The target is an EthD domain-containing protein with this sequence: MVGSFDFNRERFTLDQAERHYREYHVPLARRLPGLRRYVIGPLVATRTVPAERHRAAILGFDSLEALRAAYGSPVGQELRVDEGNLLAQPRAILLAGEEIL

The starting design is a 94-residue minibinder: MSVLEEFREVAKNLKDGEYAATKLGDAEIWLVRKDGYLLLYVSGKLSEKEKEELISFLDEIKKDLGISEKVIEKIKETIRENENVVVKAKMKLR

A model of the two together, with the target as the first chain:
């Protein structure tokens, strides 16, 4: 899974959002059952990403079924709730299949 | 300037740990630079014209970033063979 989001600036200052992301959201996401890969980083501004810099992430699982099970877990449900509070306009794509090298 | 012309410049200037994304038609195109690799993710439906644009973009970044022709040709084959394109690729830079 690869995705991006803005922080919810209606509810958080940027500093508050970054602190909550680092101190609560990321540690919670690391606890997803079956999570094999978790890479976070900034999303570069383009025509589709306005002036405010936002976050993106890769979350890797062994299968689509493992990903679905993770988000159905208590940790996954808590993570969905936190996403609804902390994030604005979250977007993600799911990619199955082998990696081309 | 087209979407992919802008995205080519973004790809050239992407720093370690950075993500970039754009849309081409109904498809999402993602680039991630990490640890001497460029990661490419494509997901969505592309018209034949949009496939040609994406293939041209791949040739351009191959030259710009010194990516192996072998990995680029495998990506192109996947794009050509499928109406709904799904690409996950890891391309060593230089």
């Amino acid at each position: 899974m690869v995705g991006s989001f803005d922080f919810n600036r209606e509810r958080f200052t940027l500093d508050q959002a970054e602190r909550h992301y680092r101190e609560y959201h990321v540690p919670l996401a690391r606890r997803l059952p079956g999570l094999r890969r978790y890479v976070i980083g900034p999303l570069v501004a383009t025509r589709t990403v306005p002036a405010e810099r936002h976050r993106a992430a890769i979350l890797g699982f062994d299968s689509l079924e493992a990903l679905r099970a993770a988000y159905g877990s208590p940790v996954g449900q808590e993570l969905r709730v936190d996403e609804g509070n902390l994030l604005a306009q979250p977007r993600a794509i799911l990619l199955a299949g082998e990696e081309i090298l | 300037m087209s979407v992919l012309e802008e995205f080519r410049e973004v790809a050239k200037n992407l720093k370690d740990g950075e993500y970039a994304a754009t849309k081409l038609g109904d498809a999402e195109i993602w680039l991630v630079r990490k640890d001497g690799y460029l990661l490419l993710y494509v997901s969505g439906k592309l018209s034949e014209k949009e496939k040609e644009e994406l293939i041209s973009f791949l040739d351009e970044i191959k030259k710009d970033l010194g990516i192996s022709e072998k990995v680029i040709e495998k990506i192109k084959e996947t794009i050509r063979e499928n109406e709904n394109v799904v690409v996950k690729a890891k391309m060593k830079l230089r």

The site spans the target's strands around Val2, Ile58 and Ile93, its loop from Leu43 to Val49, and its tail from Leu94 to Leu101. All structures and outcomes here are computed, not measured. Each round changes the baseline, meaning the best design so far.

Round 1. With M1H, would the binder hold the target more firmly?

Prediction: No, far less firmly. The binder's Met1 hydrogen-bonds through its backbone to target Arg47, and with histidine no reliable complex emerges. Histidine has the same backbone, so that contact does not explain the loss.

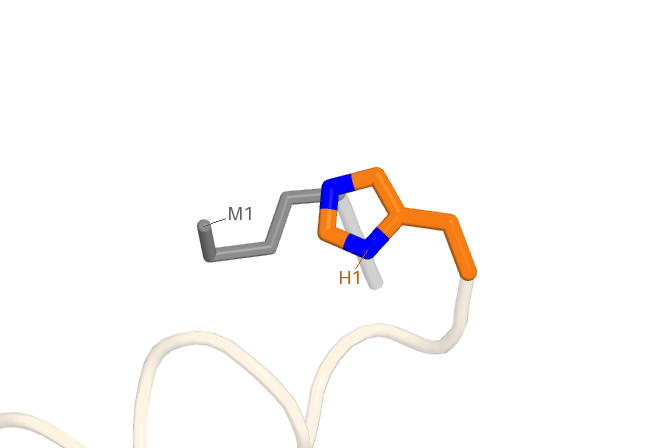
M1H is overlaid on the baseline pose, with no target residue near enough to draw; close-ups show old side chains in gray, new ones in orange and target residues in blue. In every panel, a dashed line is a polar contact in that particular model; the description keeps to bonds found in a majority of the models.

Round 2. Does K88Y cost us anything in binding?

Prediction: Yes, much binding is lost. The binder's Lys88 lies against target Leu95, hydrogen-bonds to the Gly97 backbone and pairs backbones with Ile100. Tyrosine leaves the binder's placement uncertain, perhaps because a rigid ring fits the tail less well than flexible lysine.

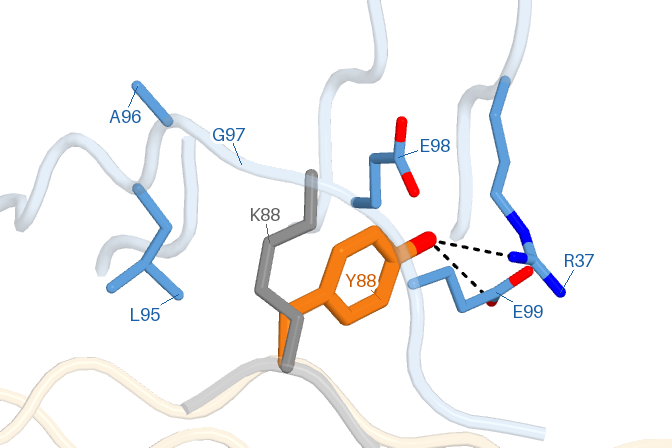
K88Y is shown with target Arg37 and Leu95 through Glu99.

Round 3. How is W30Q expected to bind relative to the baseline?

Prediction: Likely greatly impaired. The binder's Trp30 covers target Val2, Gly3, Ser4 and Ala56, while glutamine yields no dependable binding mode. A smaller, polar side chain probably cannot cover these small residues as a broad ring does.

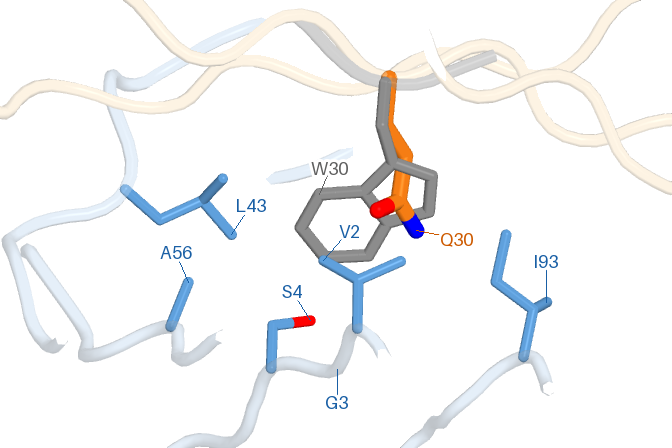
W30Q is overlaid on the baseline pose near target Val2, Gly3, Ser4 and Ala56.

Round 4. Would K74D give the binder a firmer hold?

Prediction: No, a much weaker one. The binder's Lys74 rests against target Ile100, and the aspartate variant cannot be placed with confidence. Lysine's long hydrocarbon stem may supply nonpolar contact that aspartate lacks.

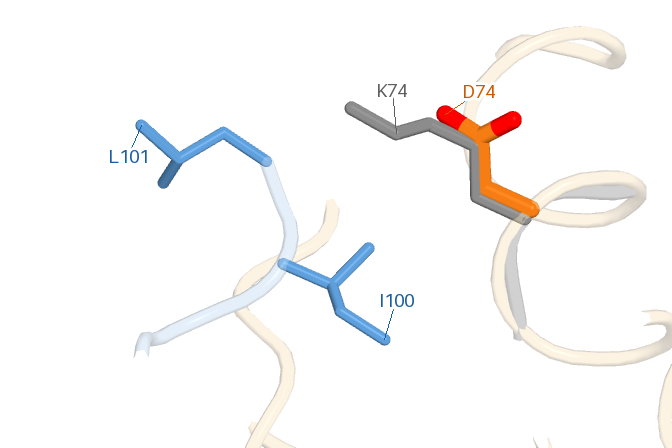
K74D is overlaid on the baseline pose beside target Ile100 and Leu101.

Round 5. Does E18R carry a cost in binding?

Prediction: Yes, a large one. Glu18, on the binder's first strand, touches target Val44, and with arginine no clear docking remains. That contact alone does not explain why reversing the charge matters.

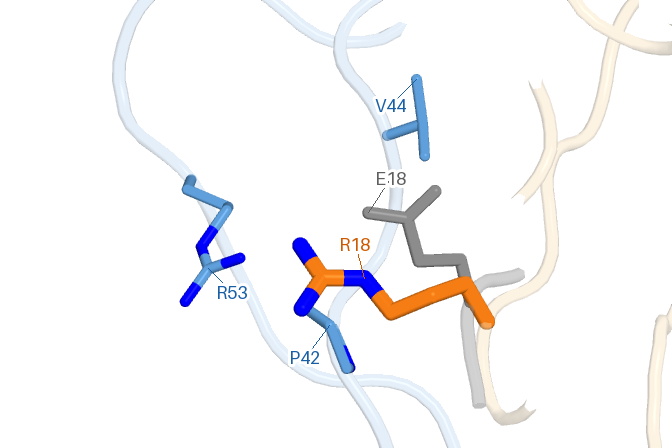
E18R is overlaid on the baseline pose near target Pro42, Val44 and Arg53.

Round 6. What binding outcome is expected for E28D?

Prediction: Likely improved, making this the new baseline. On the binder's second strand, Asp28 keeps the salt bridge to target Arg91 and adds contact with Ile93. The shorter acid may sit more snugly while still pairing charges.

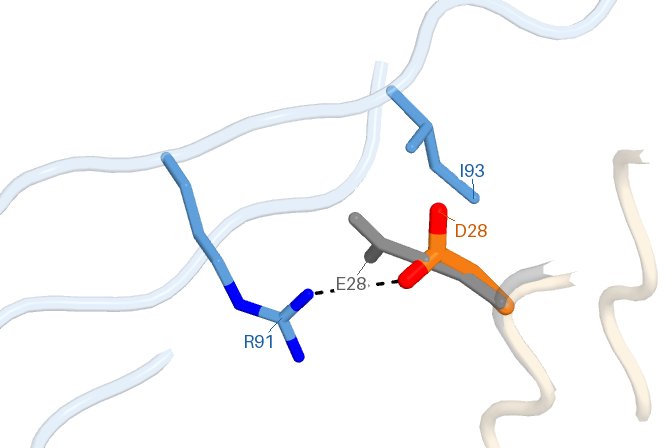
E28D is shown with target Arg91 and Ile93.

Round 7. With W30Y, would the binder grip more firmly?

Prediction: Yes, more firmly, and the change is kept. Like tryptophan, the binder's Tyr30 covers target Val2, Gly3, Ser4 and Ile93, and it adds a hydrogen bond to Ser4. Contact with target Ala56 goes, as does that between binder Val32 and target Ile58. Keeping a ring while gaining a polar partner plausibly outweighs those losses.

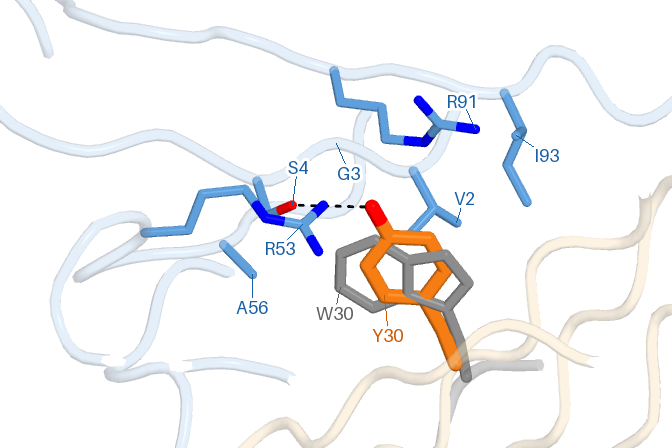
W30Y is shown with target Val2, Gly3, Ser4, Ala56 and Ile93.

Round 8. Does A21D/Y41M/K88M cost any binding?

Prediction: Yes, a great deal, and no trustworthy complex results. In the baseline, binder Ala21 grazes target Leu43, Thr48 and Val49, binder Tyr41 meets target Val2, Ile58 and Leu95, and binder Lys88 holds the tail. A charge near nonpolar residues, a lost ring or a lost hydrogen bond could each contribute.

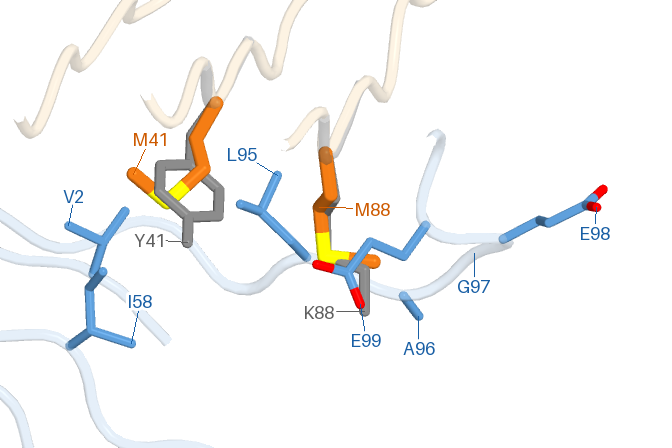
Y41M and K88M are shown with target Val2, Ile58 and Leu95 through Glu99.

Round 9. How should L14Y/V71T/K88L compare with the baseline?

Prediction: Likely much impaired. Binder position 14 loses its faint touch on target Val44. Binder Thr71 gains a hydrogen bond to the target's Leu101 backbone but leaves Ile100, while binder Leu88 stays against the tail without the bond to Gly97.

Elsewhere, binder Thr22 and Ser43 lose target Thr48 and Ile93 respectively, and binder Lys90 approaches the similarly charged target Arg37. No single change can be blamed.

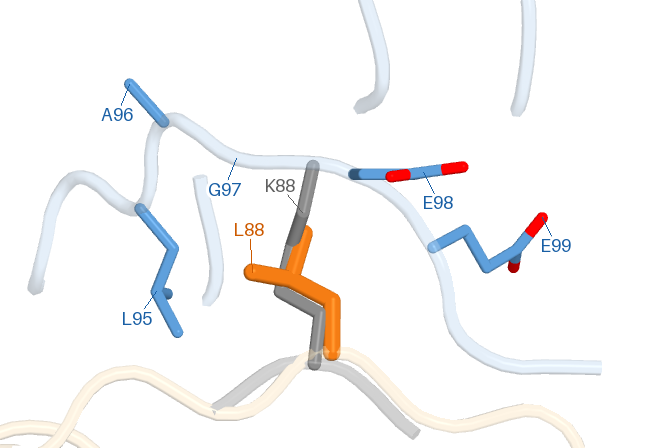
K88L is shown with target Leu95 through Glu99.

Round 10. Would E6S tighten the binder's hold?

Prediction: No, it loosens greatly. Glu6, on the binder's first helix, lies against target Arg47 and hydrogen-bonds to its backbone. Serine gives no convincing pose, possibly because it is too short or lacks the carboxylate to engage this loop.

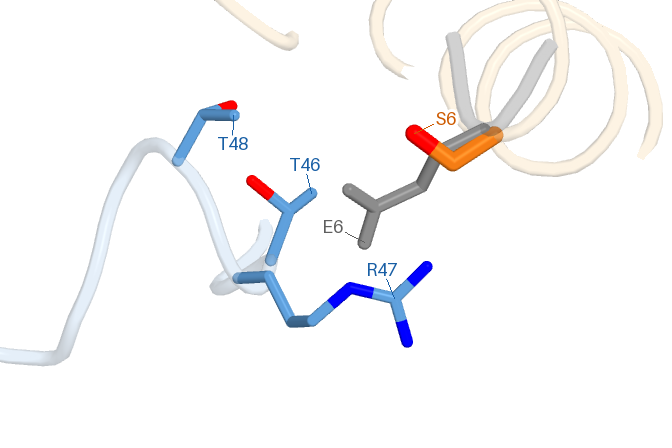
E6S is overlaid on the baseline pose beside target Thr46, Arg47 and Thr48.

Round 11. Does Y19F cost us anything in binding?

Prediction: No, it gains binding and joins the baseline. The binder's Tyr19 hydrogen-bonds to the backbones of target Val39 and Ile58. Phenylalanine gives up those bonds but adds packing against target Val39 and Ile40, retaining Gly41, Leu43, Ala56, Ala57 and Ile58, plus backbone pairing with Pro42 and Val44. This largely nonpolar pocket seems to prefer a ring with no hydroxyl to bury.

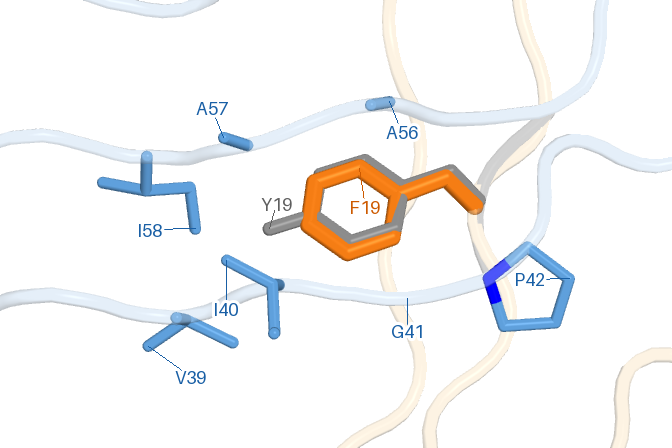
Y19F is shown with target Val39 through Pro42 and Ala56 through Ile58.

Round 12. What is the expected effect of A89I on binding?

Prediction: Likely severely impaired. The binder's Ala89 only brushes target Glu99 and Ile100. Isoleucine presses against Ile100, and binder Val10 reaches target Val44, but Ile100 loses its contact with binder Val71 and its backbone bond with binder Lys88. The added bulk may push the tail out of place.

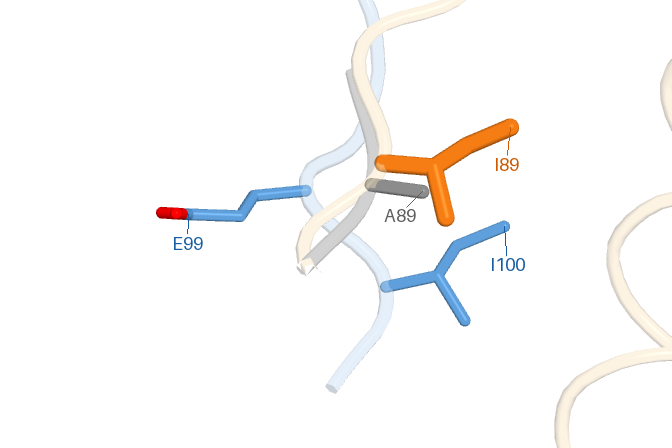
A89I is shown with target Glu99 and Ile100.

Round 13. With F19L, would the target be held more firmly?

Prediction: No, far less firmly. The binder's Leu19 keeps the backbone pairing but loses target Val39, Ile40, Leu43 and Ala57, and binder Tyr30 loses target Gly3. New hydrogen bonds elsewhere, to target Arg37, Thr46 and Thr48, apparently cannot make up for an underfilled pocket.

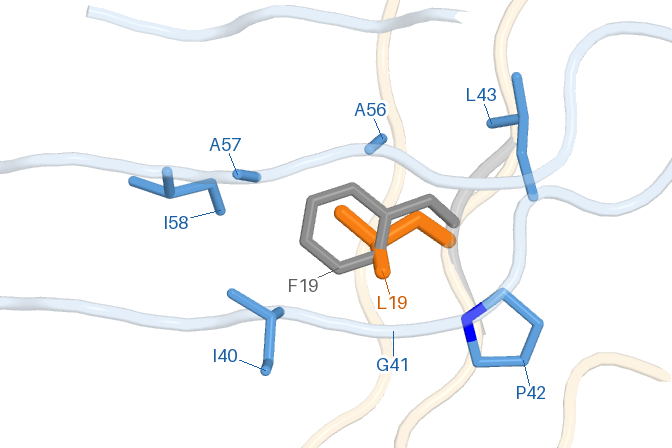
F19L is shown with target Ile40 through Leu43 and Ala56 through Ile58.

Round 14. Is there a binding cost to K23E/L39E/S43K?

Prediction: No, binding improves, and all three changes carry forward. Binder Glu23 replaces a positive charge near target Arg91 with a salt bridge. Binder Glu39 pairs with target Arg37, which leucine scarcely reaches, though it also sits near the negative Glu99.

Binder Lys43 keeps serine's contact with target Ile93 and extends to Leu94, hydrogen-bonding to its backbone. Better charge matching probably helps, but the individual contributions cannot be separated.

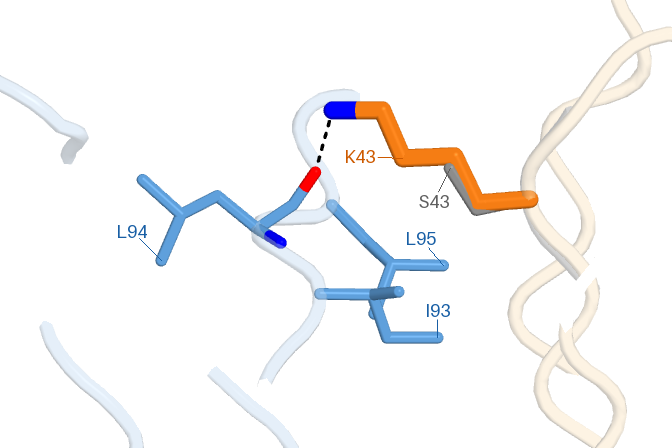
S43K is shown with target Ile93, Leu94 and Leu95.

Round 15. How is E18M expected to fare against the baseline?

Prediction: Likely comparable, so the baseline keeps Glu18. Methionine trades contact with target Val44 for Pro42, seemingly an even exchange. A negative charge thus appears unnecessary here, suggesting that arginine's trouble lies in its own charge or size.

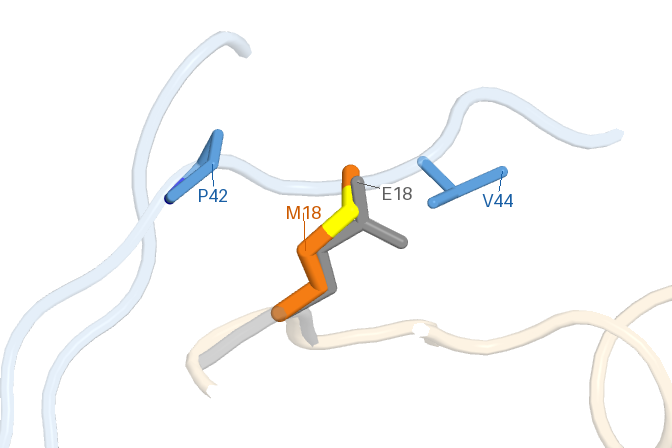
E18M is shown with target Pro42 and Val44.

Round 16. Would E6D make the binder hold on more firmly?

Prediction: No, about as firmly as before, and Glu6 stays. The binder's Asp6 loses the contact with target Thr46 and the salt bridge that Glu6 now makes with Arg47, yet still touches Arg47 and bonds to its backbone. Given serine's result, a carboxylate reaching that backbone may be what matters.

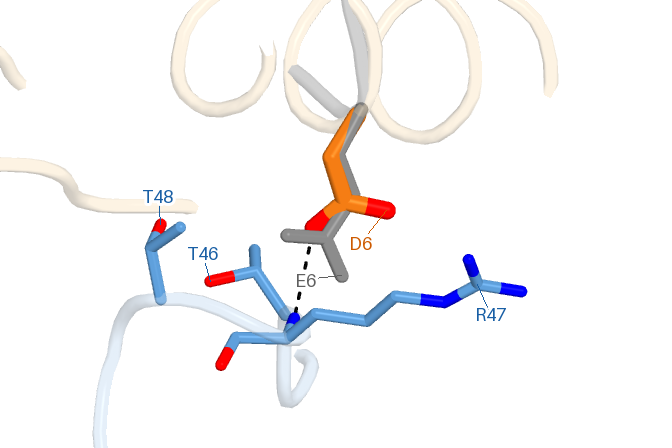
E6D is shown with target Thr46, Arg47 and Thr48.

The best design carries Y19F/K23E/E28D/W30Y/L39E/S43K. Its interface is confidently modelled, and it is predicted to bind far better than the start.

Its sequence is: MSVLEEFREVAKNLKDGEFAATELGDADIYLVRKDGYLELYVKGKLSEKEKEELISFLDEIKKDLGISEKVIEKIKETIRENENVVVKAKMKLR

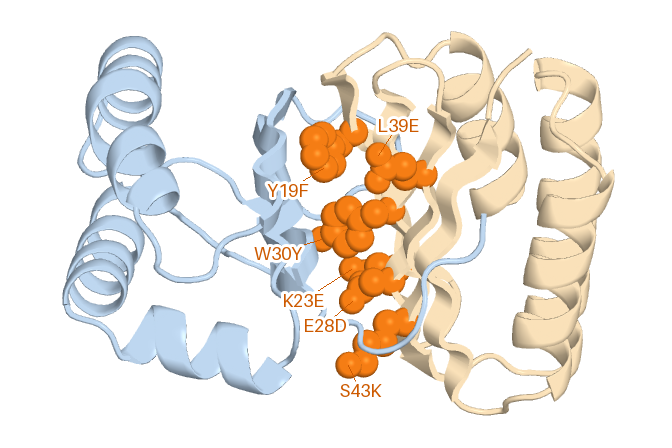
The whole final complex is shown with the target in pale blue, the binder in pale orange and the changed side chains as orange spheres.

The predictions favor a binder with aromatic rings over the target's strands. Binder position 19 does best with phenylalanine, ahead of tyrosine or leucine, and position 30 with tyrosine, ahead of tryptophan and especially glutamine. They also favor acids facing the target's arginines: Asp28 at Arg91, and glutamate or aspartate at position 6 against the Arg47 backbone. Binder Glu23, Glu39 and Lys43 are favored as a group, facing target Arg91, Arg37 and Leu94.

Along the target's tail, the predictions favor keeping the binder's long Lys74 and Lys88, its small Ala89 and its backbone pairing with target Ile100. They disfavor histidine at binder position 1, serine at 6, arginine at 18, aspartate at 74, tyrosine at 88 and isoleucine at 89.